# Design review: a minibinder against EngB

The target was the probable GTP-binding protein EngB from Clostridia, and the starting design was a 90-residue minibinder.

Target sequence: MIIKNAEYVTSIVSKKLFEADAPEIAIAGRSNVGKSSFINMLTNRKKLARSSSEPGRTRMLNYFSVNGGELYLVDLPGYGYAKVTDKEKNAWKGLIEFYLQESKNLKFVFLIVDVRHEPSDLDLQLASYLNYYDIPFVLVATKADKLSKAAAQNALRVVAKGFNVASNEVLLVSSLTGTGRDRVLAAISDRI

Starting design: MSKKEVKAYRKVLDILEKSGDPNSAEVGKELKKLSDKDLSKVVEGTFKNPGSDGISSSPSPAVKKAFRLFTQYLSDRKRFKEFKKLLKAQ

Predicted starting complex, target first:
Amino acid sequence: MIIKNAEYVTSIVSKKLFEADAPEIAIAGRSNVGKSSFINMLTNRKKLARSSSEPGRTRMLNYFSVNGGELYLVDLPGYGYAKVTDKEKNAWKGLIEFYLQESKNLKFVFLIVDVRHEPSDLDLQLASYLNYYDIPFVLVATKADKLSKAAAQNALRVVAKGFNVASNEVLLVSSLTGTGRDRVLAAISDRI
Amino acid sequence: MSKKEVKAYRKVLDILEKSGDPNSAEVGKELKKLSDKDLSKVVEGTFKNPGSDGISSSPSPAVKKAFRLFTQYLSDRKRFKEFKKLLKAQ
Repeated sequence: MIIKNAEYVTSIVSKKLFEADAPEIAIAGRSNVGKSSFINMLTNRKKLARSSSEPGRTRMLNYFSVNGGELYLVDLPGYGYAKVTDKEKNAWKGLIEFYLQESKNLKFVFLIVDVRHEPSDLDLQLASYLNYYDIPFVLVATKADKLSKAAAQNALRVVAKGFNVASNEVLLVSSLTGTGRDRVLAAISDRI
Repeated sequence: MSKKEVKAYRKVLDILEKSGDPNSAEVGKELKKLSDKDLSKVVEGTFKNPGSDGISSSPSPAVKKAFRLFTQYLSDRKRFKEFKKLLKAQ
């Protein structure tokens, strides 16, 4: 797949769906995992997706069109930021749950984790949730540039073991260097 | 969960505990230790509220361990499909 262009389209903050008749790919992950950098690397844009100035405070679905609307990237609210109220956590869960269960155009989810850490309980819970509702997902371990090549391979094995999967089922990515971008594009082509 | 659902889960946990796979056996063993109430919390917490550990704010060590093991086990799509098949057979 070749991404020729990408543009921000809209943000949705309530239980509503974006109603374009095109495939959607959701991007999920913990706050501060690097979802925005991943989107920018994937789309060859520097500032298309933006991090919130207060991590864990973004409560919206951000839609980006790819190649004039051939597909959409849907940036889900980050989860797991400890400095939020239970009410805020519930609002994020409600919006994410609504999108995942009600979107008819969702093809699969990129579940982003930081390669330097074992998957959190929340990452594992989300993977199990996606499996329960028959929502396909692809594991992406990002921030590989923070480690040497040998350390990144060892860390990838730890992440894969945490999900109880083989290491070749997790895509190793660096949004800084673009490592693994072609494998991410192949994953898109294989599933849309 | 309903009484019927709990019974179905208990049967699947027995199968997992007796399997030759160490990961399946550990899941079966640890979840079987839970009361029906705590088992319901773990199962419902796994399948509700994405990106959340929908278990209580102060779960016992046994509930915490069971939740981690169960979500870890089911995060693998192949293991989940096998689990779903076993559950449906009950």

Nothing was measured in a laboratory; every structure and outcome here was computed.

The binder's helix 4 lay across target Leu124 and Gln125, with binder Arg68 reaching an acidic patch. The end of helix 3 and the following loop made backbone hydrogen bonds to target Gln125, while helix 5 met target Asn131, Tyr132 and Asp134. Each variant was made from the baseline, meaning the best design so far, and compared with it.

## Around the target's Gln125 helix

The variant combining glycine 51 to leucine with serine 75 to asparagine was predicted to show weaker binding than the baseline. Binder Gly51 had made a backbone hydrogen bond to target Gln125, and binder Ser75 had bonded to target Asn131 and Phe163. The variant could not be placed reliably. Either larger side chain may have crowded a close approach, and neither was kept.

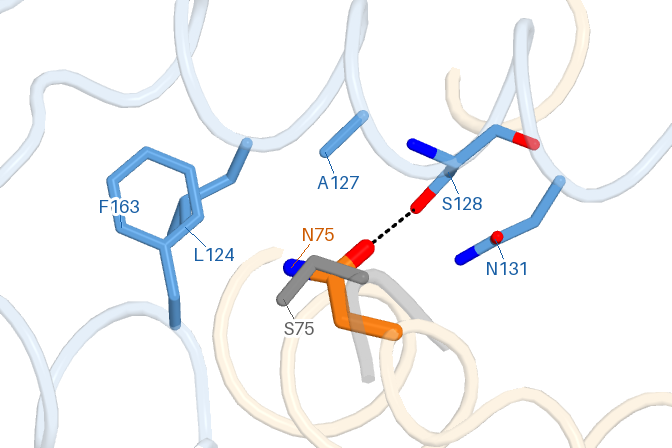
Serine 75 to asparagine near target Asn131 and Phe163, with the old side chain gray, the new one orange and target residues blue. These views use one predicted model apiece and draw its polar contacts as dashes; the discussion ignores those that don't recur across predictions.

Threonine 46 to histidine was predicted to strongly disfavor complex formation. The threonine's backbone had bonded to target Gln125, whereas the variant had no trustworthy pose. A bulky ring may not fit where helix 3 approaches the target, and threonine stayed.

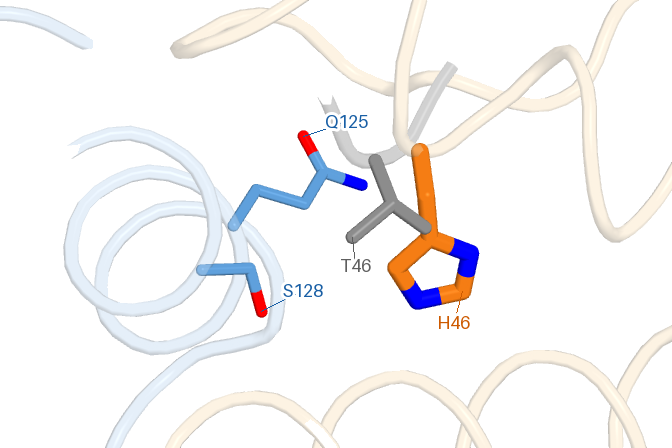
Threonine 46 to histidine, with target Gln125 and Ser128.

Arginine 68 to methionine made modelled binding much weaker. The arginine had formed salt bridges with target Glu118 and Asp121, bonded to the backbone of target Pro119 and rested against target Leu124. No dependable arrangement emerged for methionine, which can supply nonpolar contact but cannot replace that charged network. Arginine was retained.

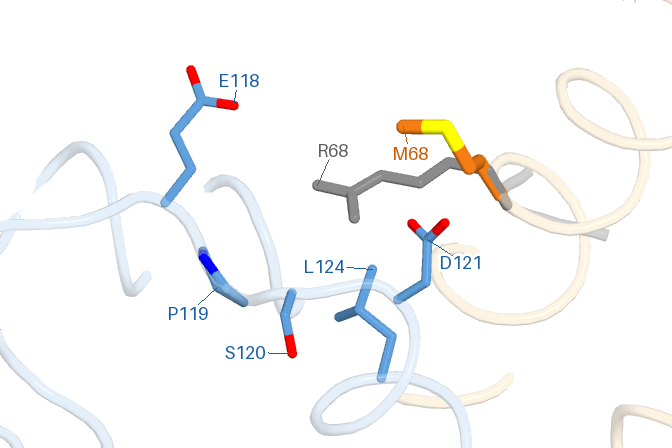
Arginine 68 to methionine, with target Glu118, Pro119, Asp121 and Leu124.

Versus the baseline, the leucine 74 to phenylalanine variant was expected to bind about equally well. Both residues bonded to target Asn131 through the backbone, which may explain the tolerance. New contacts from binder Phe47 and Ser75 to target Ser128 brought no clear benefit, so leucine remained.

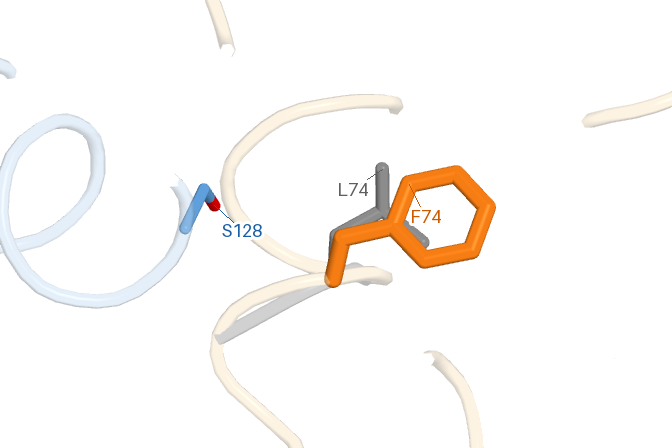
Leucine 74 to phenylalanine beside target Ser128.

## The loop after helix 3

Lysine 48 to serine was computed to be favorable for binding and entered the baseline. The backbone hydrogen bond to target Gln125 was present before and after, so the contacts did not explain the gain.

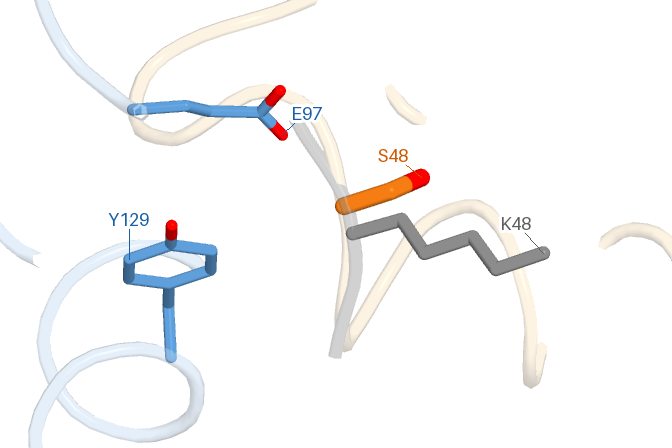
Lysine 48 to serine, with target Glu97 and Tyr129.

Against the target, serine 48 to glycine made for a far worse predicted binder and was dropped. The backbone bond disappeared, leaving glycine only grazing target Gln125 and Tyr129. Since lysine and serine had both supported that bond, glycine's extra flexibility may have unsettled the loop.

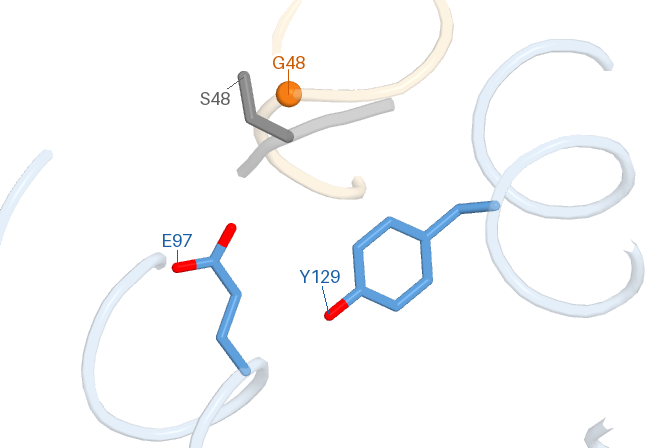
Serine 48 to glycine, with target Glu97 and Tyr129.

The variant pairing serine 52 to phenylalanine with leucine 74 to aspartate was expected to show much weaker binding than the baseline. Binder Ser52 had by then settled against target Lys93, and binder Leu74 still bonded to target Asn131. The variant's placement was uncertain. Bulk in the loop or a new charge on helix 4 could have been responsible, and both mutations were discarded.

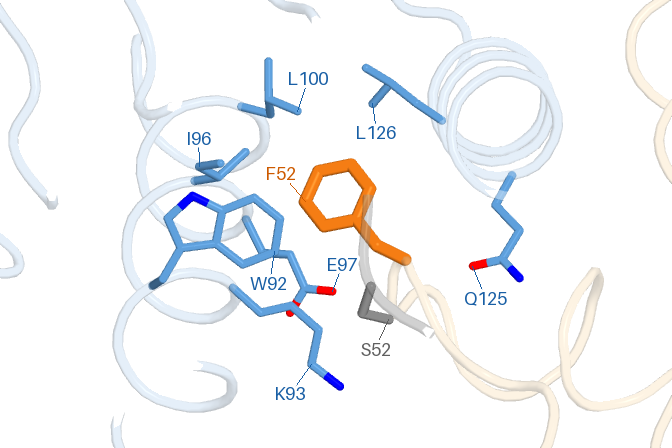
Serine 52 to phenylalanine, with target Trp92, Lys93, Ile96 and Gln125.

Proline 50 to aspartate sharply disfavored complex formation in the prediction. Proline had nestled against target Ile96, Glu97, Leu100 and Tyr129, while aspartate gave no credible pose. A carboxylate probably suited this largely nonpolar patch and its glutamate poorly, and the loop may also have lost useful rigidity. Proline stayed.

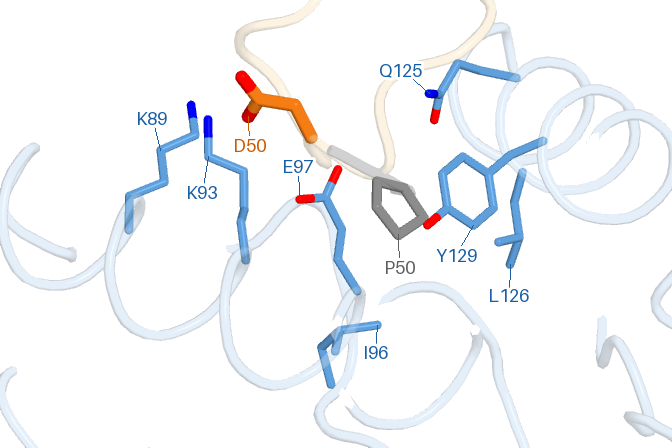
Proline 50 to aspartate, laid onto the earlier design's pose, with target Ile96, Glu97 and Tyr129.

Asparagine 49 to leucine made predicted binding stronger and was carried forward. Asparagine had contacted target Lys93 and Glu97; leucine lay against those residues plus target Trp92, Ile96 and Tyr129, and its backbone bonded to target Gln125. Binder Pro50 shifted from target Ile96 and Glu97 to target Tyr79, Leu122 and Leu126. Burying more nonpolar surface plausibly outweighed the loss of the bond between binder Thr46 and target Gln125.

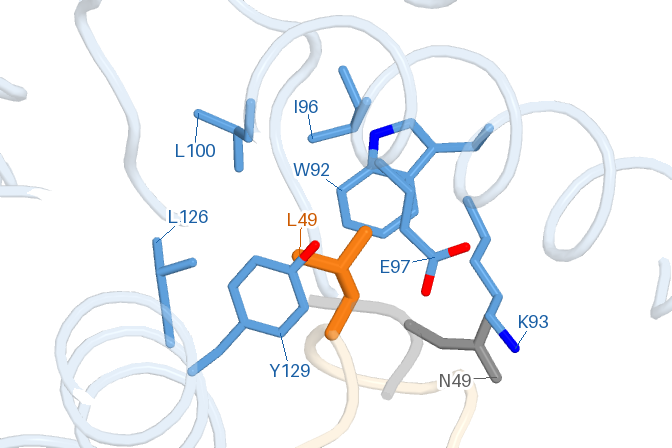
Asparagine 49 to leucine, with target Trp92, Lys93, Ile96 and Tyr129.

Versus the baseline, a variant with proline 50 to methionine and arginine 77 to asparagine was modelled to bind far worse. Methionine exchanged proline's contacts for target Trp92 and Gln125, and binder Leu49 lost its bond to target Gln125. On helix 5, the asparagine hydrogen-bonded to target Asn131, which arginine had only brushed. The rearranged loop was a possible cause, but the mutations were not tested separately and neither was kept.

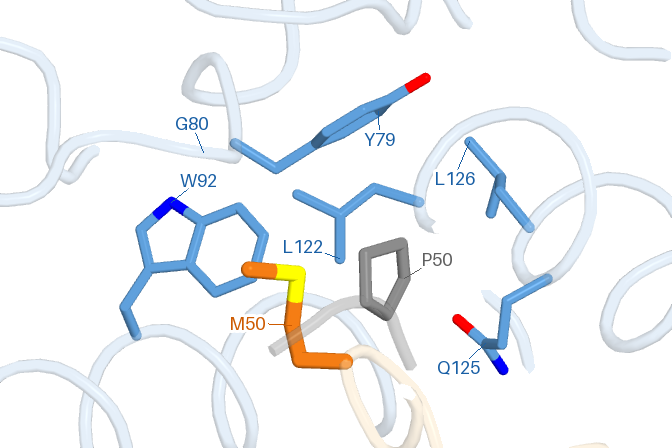
Proline 50 to methionine, with target Tyr79, Trp92, Leu122 and Leu126.

Leucine 49 to arginine was computed to be highly unfavorable for binding. Leucine's broad contact around target Trp92, Ile96 and Tyr129 gave way to a complex too uncertain to interpret. Burying a large charged group there was presumably costly, and leucine was retained.

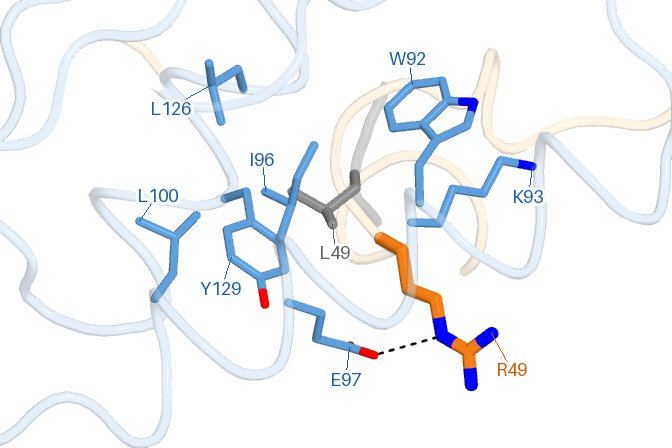
Leucine 49 to arginine, with target Trp92, Ile96 and Tyr129.

## The end of helix 4

Against the target, serine 75 to alanine together with aspartate 76 to asparagine made for a far better predicted binder, and both joined the baseline. Alanine kept the backbone bond to target Asn131 but gave up serine's bond to the backbone of target Phe163. Where aspartate had made only glancing contact, asparagine leaned on target Asn164 and bonded to its backbone. Binder Arg77 also gained a bond to target Asn131. Alanine's preference for helices and the amide's ability to donate a hydrogen bond may both have helped, but their shares could not be separated.

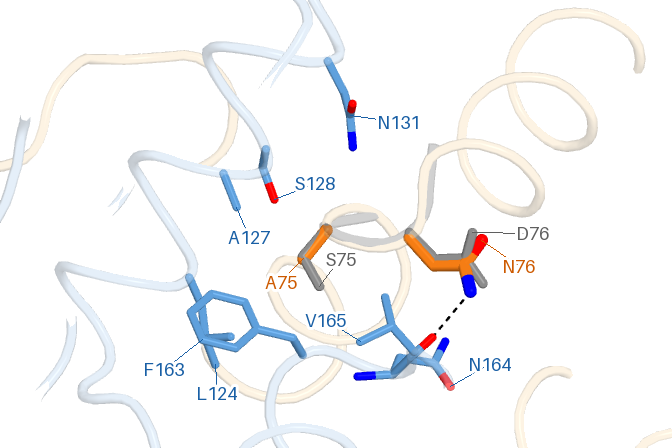
Serine 75 to alanine and aspartate 76 to asparagine, with target Asn131, Phe163 and Asn164.

## The loop facing target Lys93

The leucine 49 to lysine variant was predicted to show weaker binding than the baseline and was set aside. Lysine kept contact with target Lys93 and the backbone bond to target Gln125, but lost the packing against target Trp92, Ile96, Glu97 and Tyr129. Binder Pro50 slid back to target Ile96 and Glu97. As with arginine, a charged side chain seemed a poor substitute for leucine.

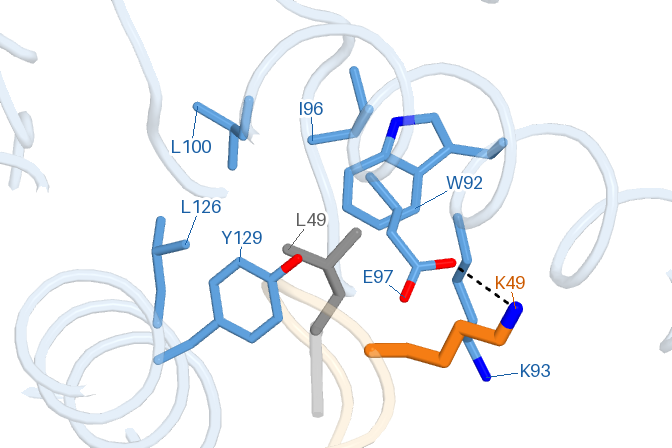
Leucine 49 to lysine, with target Trp92, Lys93, Ile96 and Tyr129.

Aspartate 53 to alanine left predicted complex formation essentially unaffected and was not adopted. Aspartate had hydrogen-bonded to target Gln125, while alanine merely skimmed target Lys93. The lost bond apparently contributed little, as is common when water can take its place.

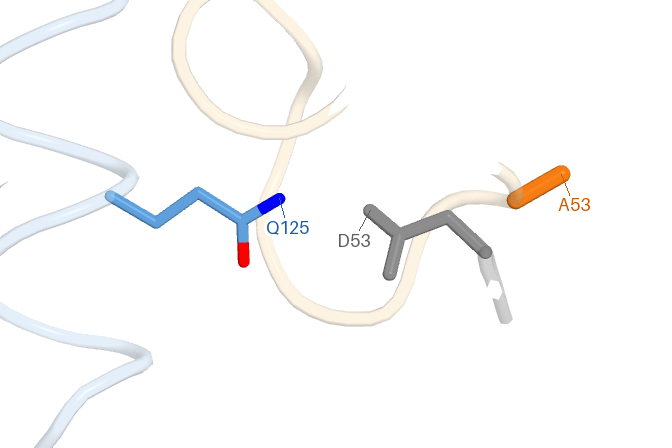
Aspartate 53 to alanine beside target Gln125.

## Helices 5 and 2

Phenylalanine 80 to methionine made computed binding stronger and was kept. Methionine preserved the packing against target Asn131 and Tyr132 and also reached target Ser128. Binder Lys84 gained packing and a hydrogen bond with target Tyr132, and the backbone of binder Tyr73 bonded to target Asn164. A flexible nonpolar chain may have let helix 5 settle more closely than the rigid ring had.

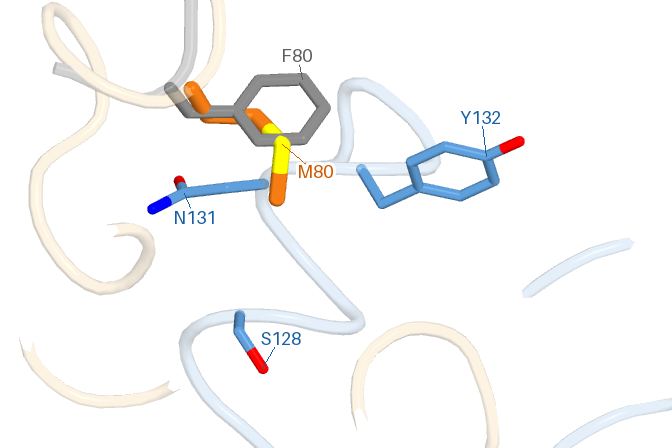
Phenylalanine 80 to methionine, with target Ser128, Asn131 and Tyr132.

Versus the baseline, the asparagine 23 to glutamine variant was predicted to bind about equally well. Either amide reached from helix 2 to hydrogen-bond with target Asn164, so the extra length appeared immaterial and asparagine remained.

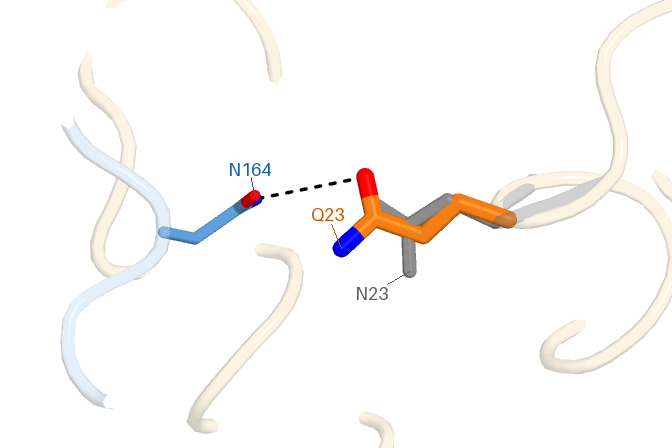
Asparagine 23 to glutamine beside target Asn164.

## The whole interface

The best design carried lysine 48 to serine, asparagine 49 to leucine, serine 75 to alanine, aspartate 76 to asparagine and phenylalanine 80 to methionine. It ranked far above the start, and its interface was predicted with confidence.

Final design: MSKKEVKAYRKVLDILEKSGDPNSAEVGKELKKLSDKDLSKVVEGTFSLPGSDGISSSPSPAVKKAFRLFTQYLANRKRMKEFKKLLKAQ

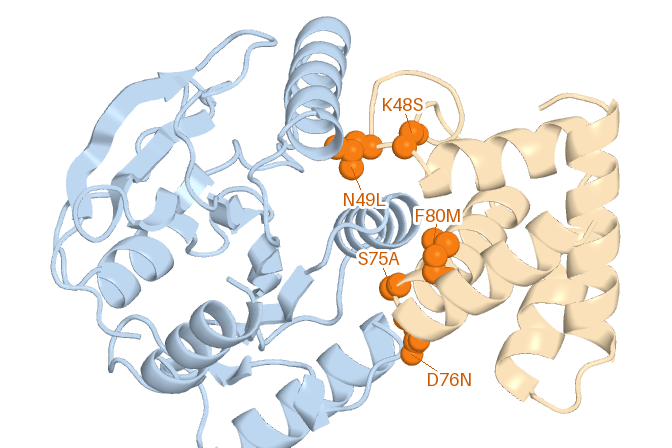
The final complex, with the target pale blue, the binder pale orange and side chains that differ from the start as orange spheres.

In the binder's loop, the predictions favored leucine at 49 against target Trp92, Ile96 and Tyr129, flanked by serine at 48 and proline at 50. Along helix 4, they favored arginine at 68 facing target Asp121, with binder Phe67 and Thr71, which were never varied, covering target Gln125. Farther along, they preferred a small alanine at 75 paired with a neutral amide at 76 near target Asn164, and a flexible methionine at 80 against target Tyr132.

Binder positions 23, 53 and 74 each tolerated a single substitution without gain. The predictions argued against histidine at 46, glycine at 48, positive charge at 49, aspartate at 50 and replacing the charged arginine at 68 with a nonpolar side chain.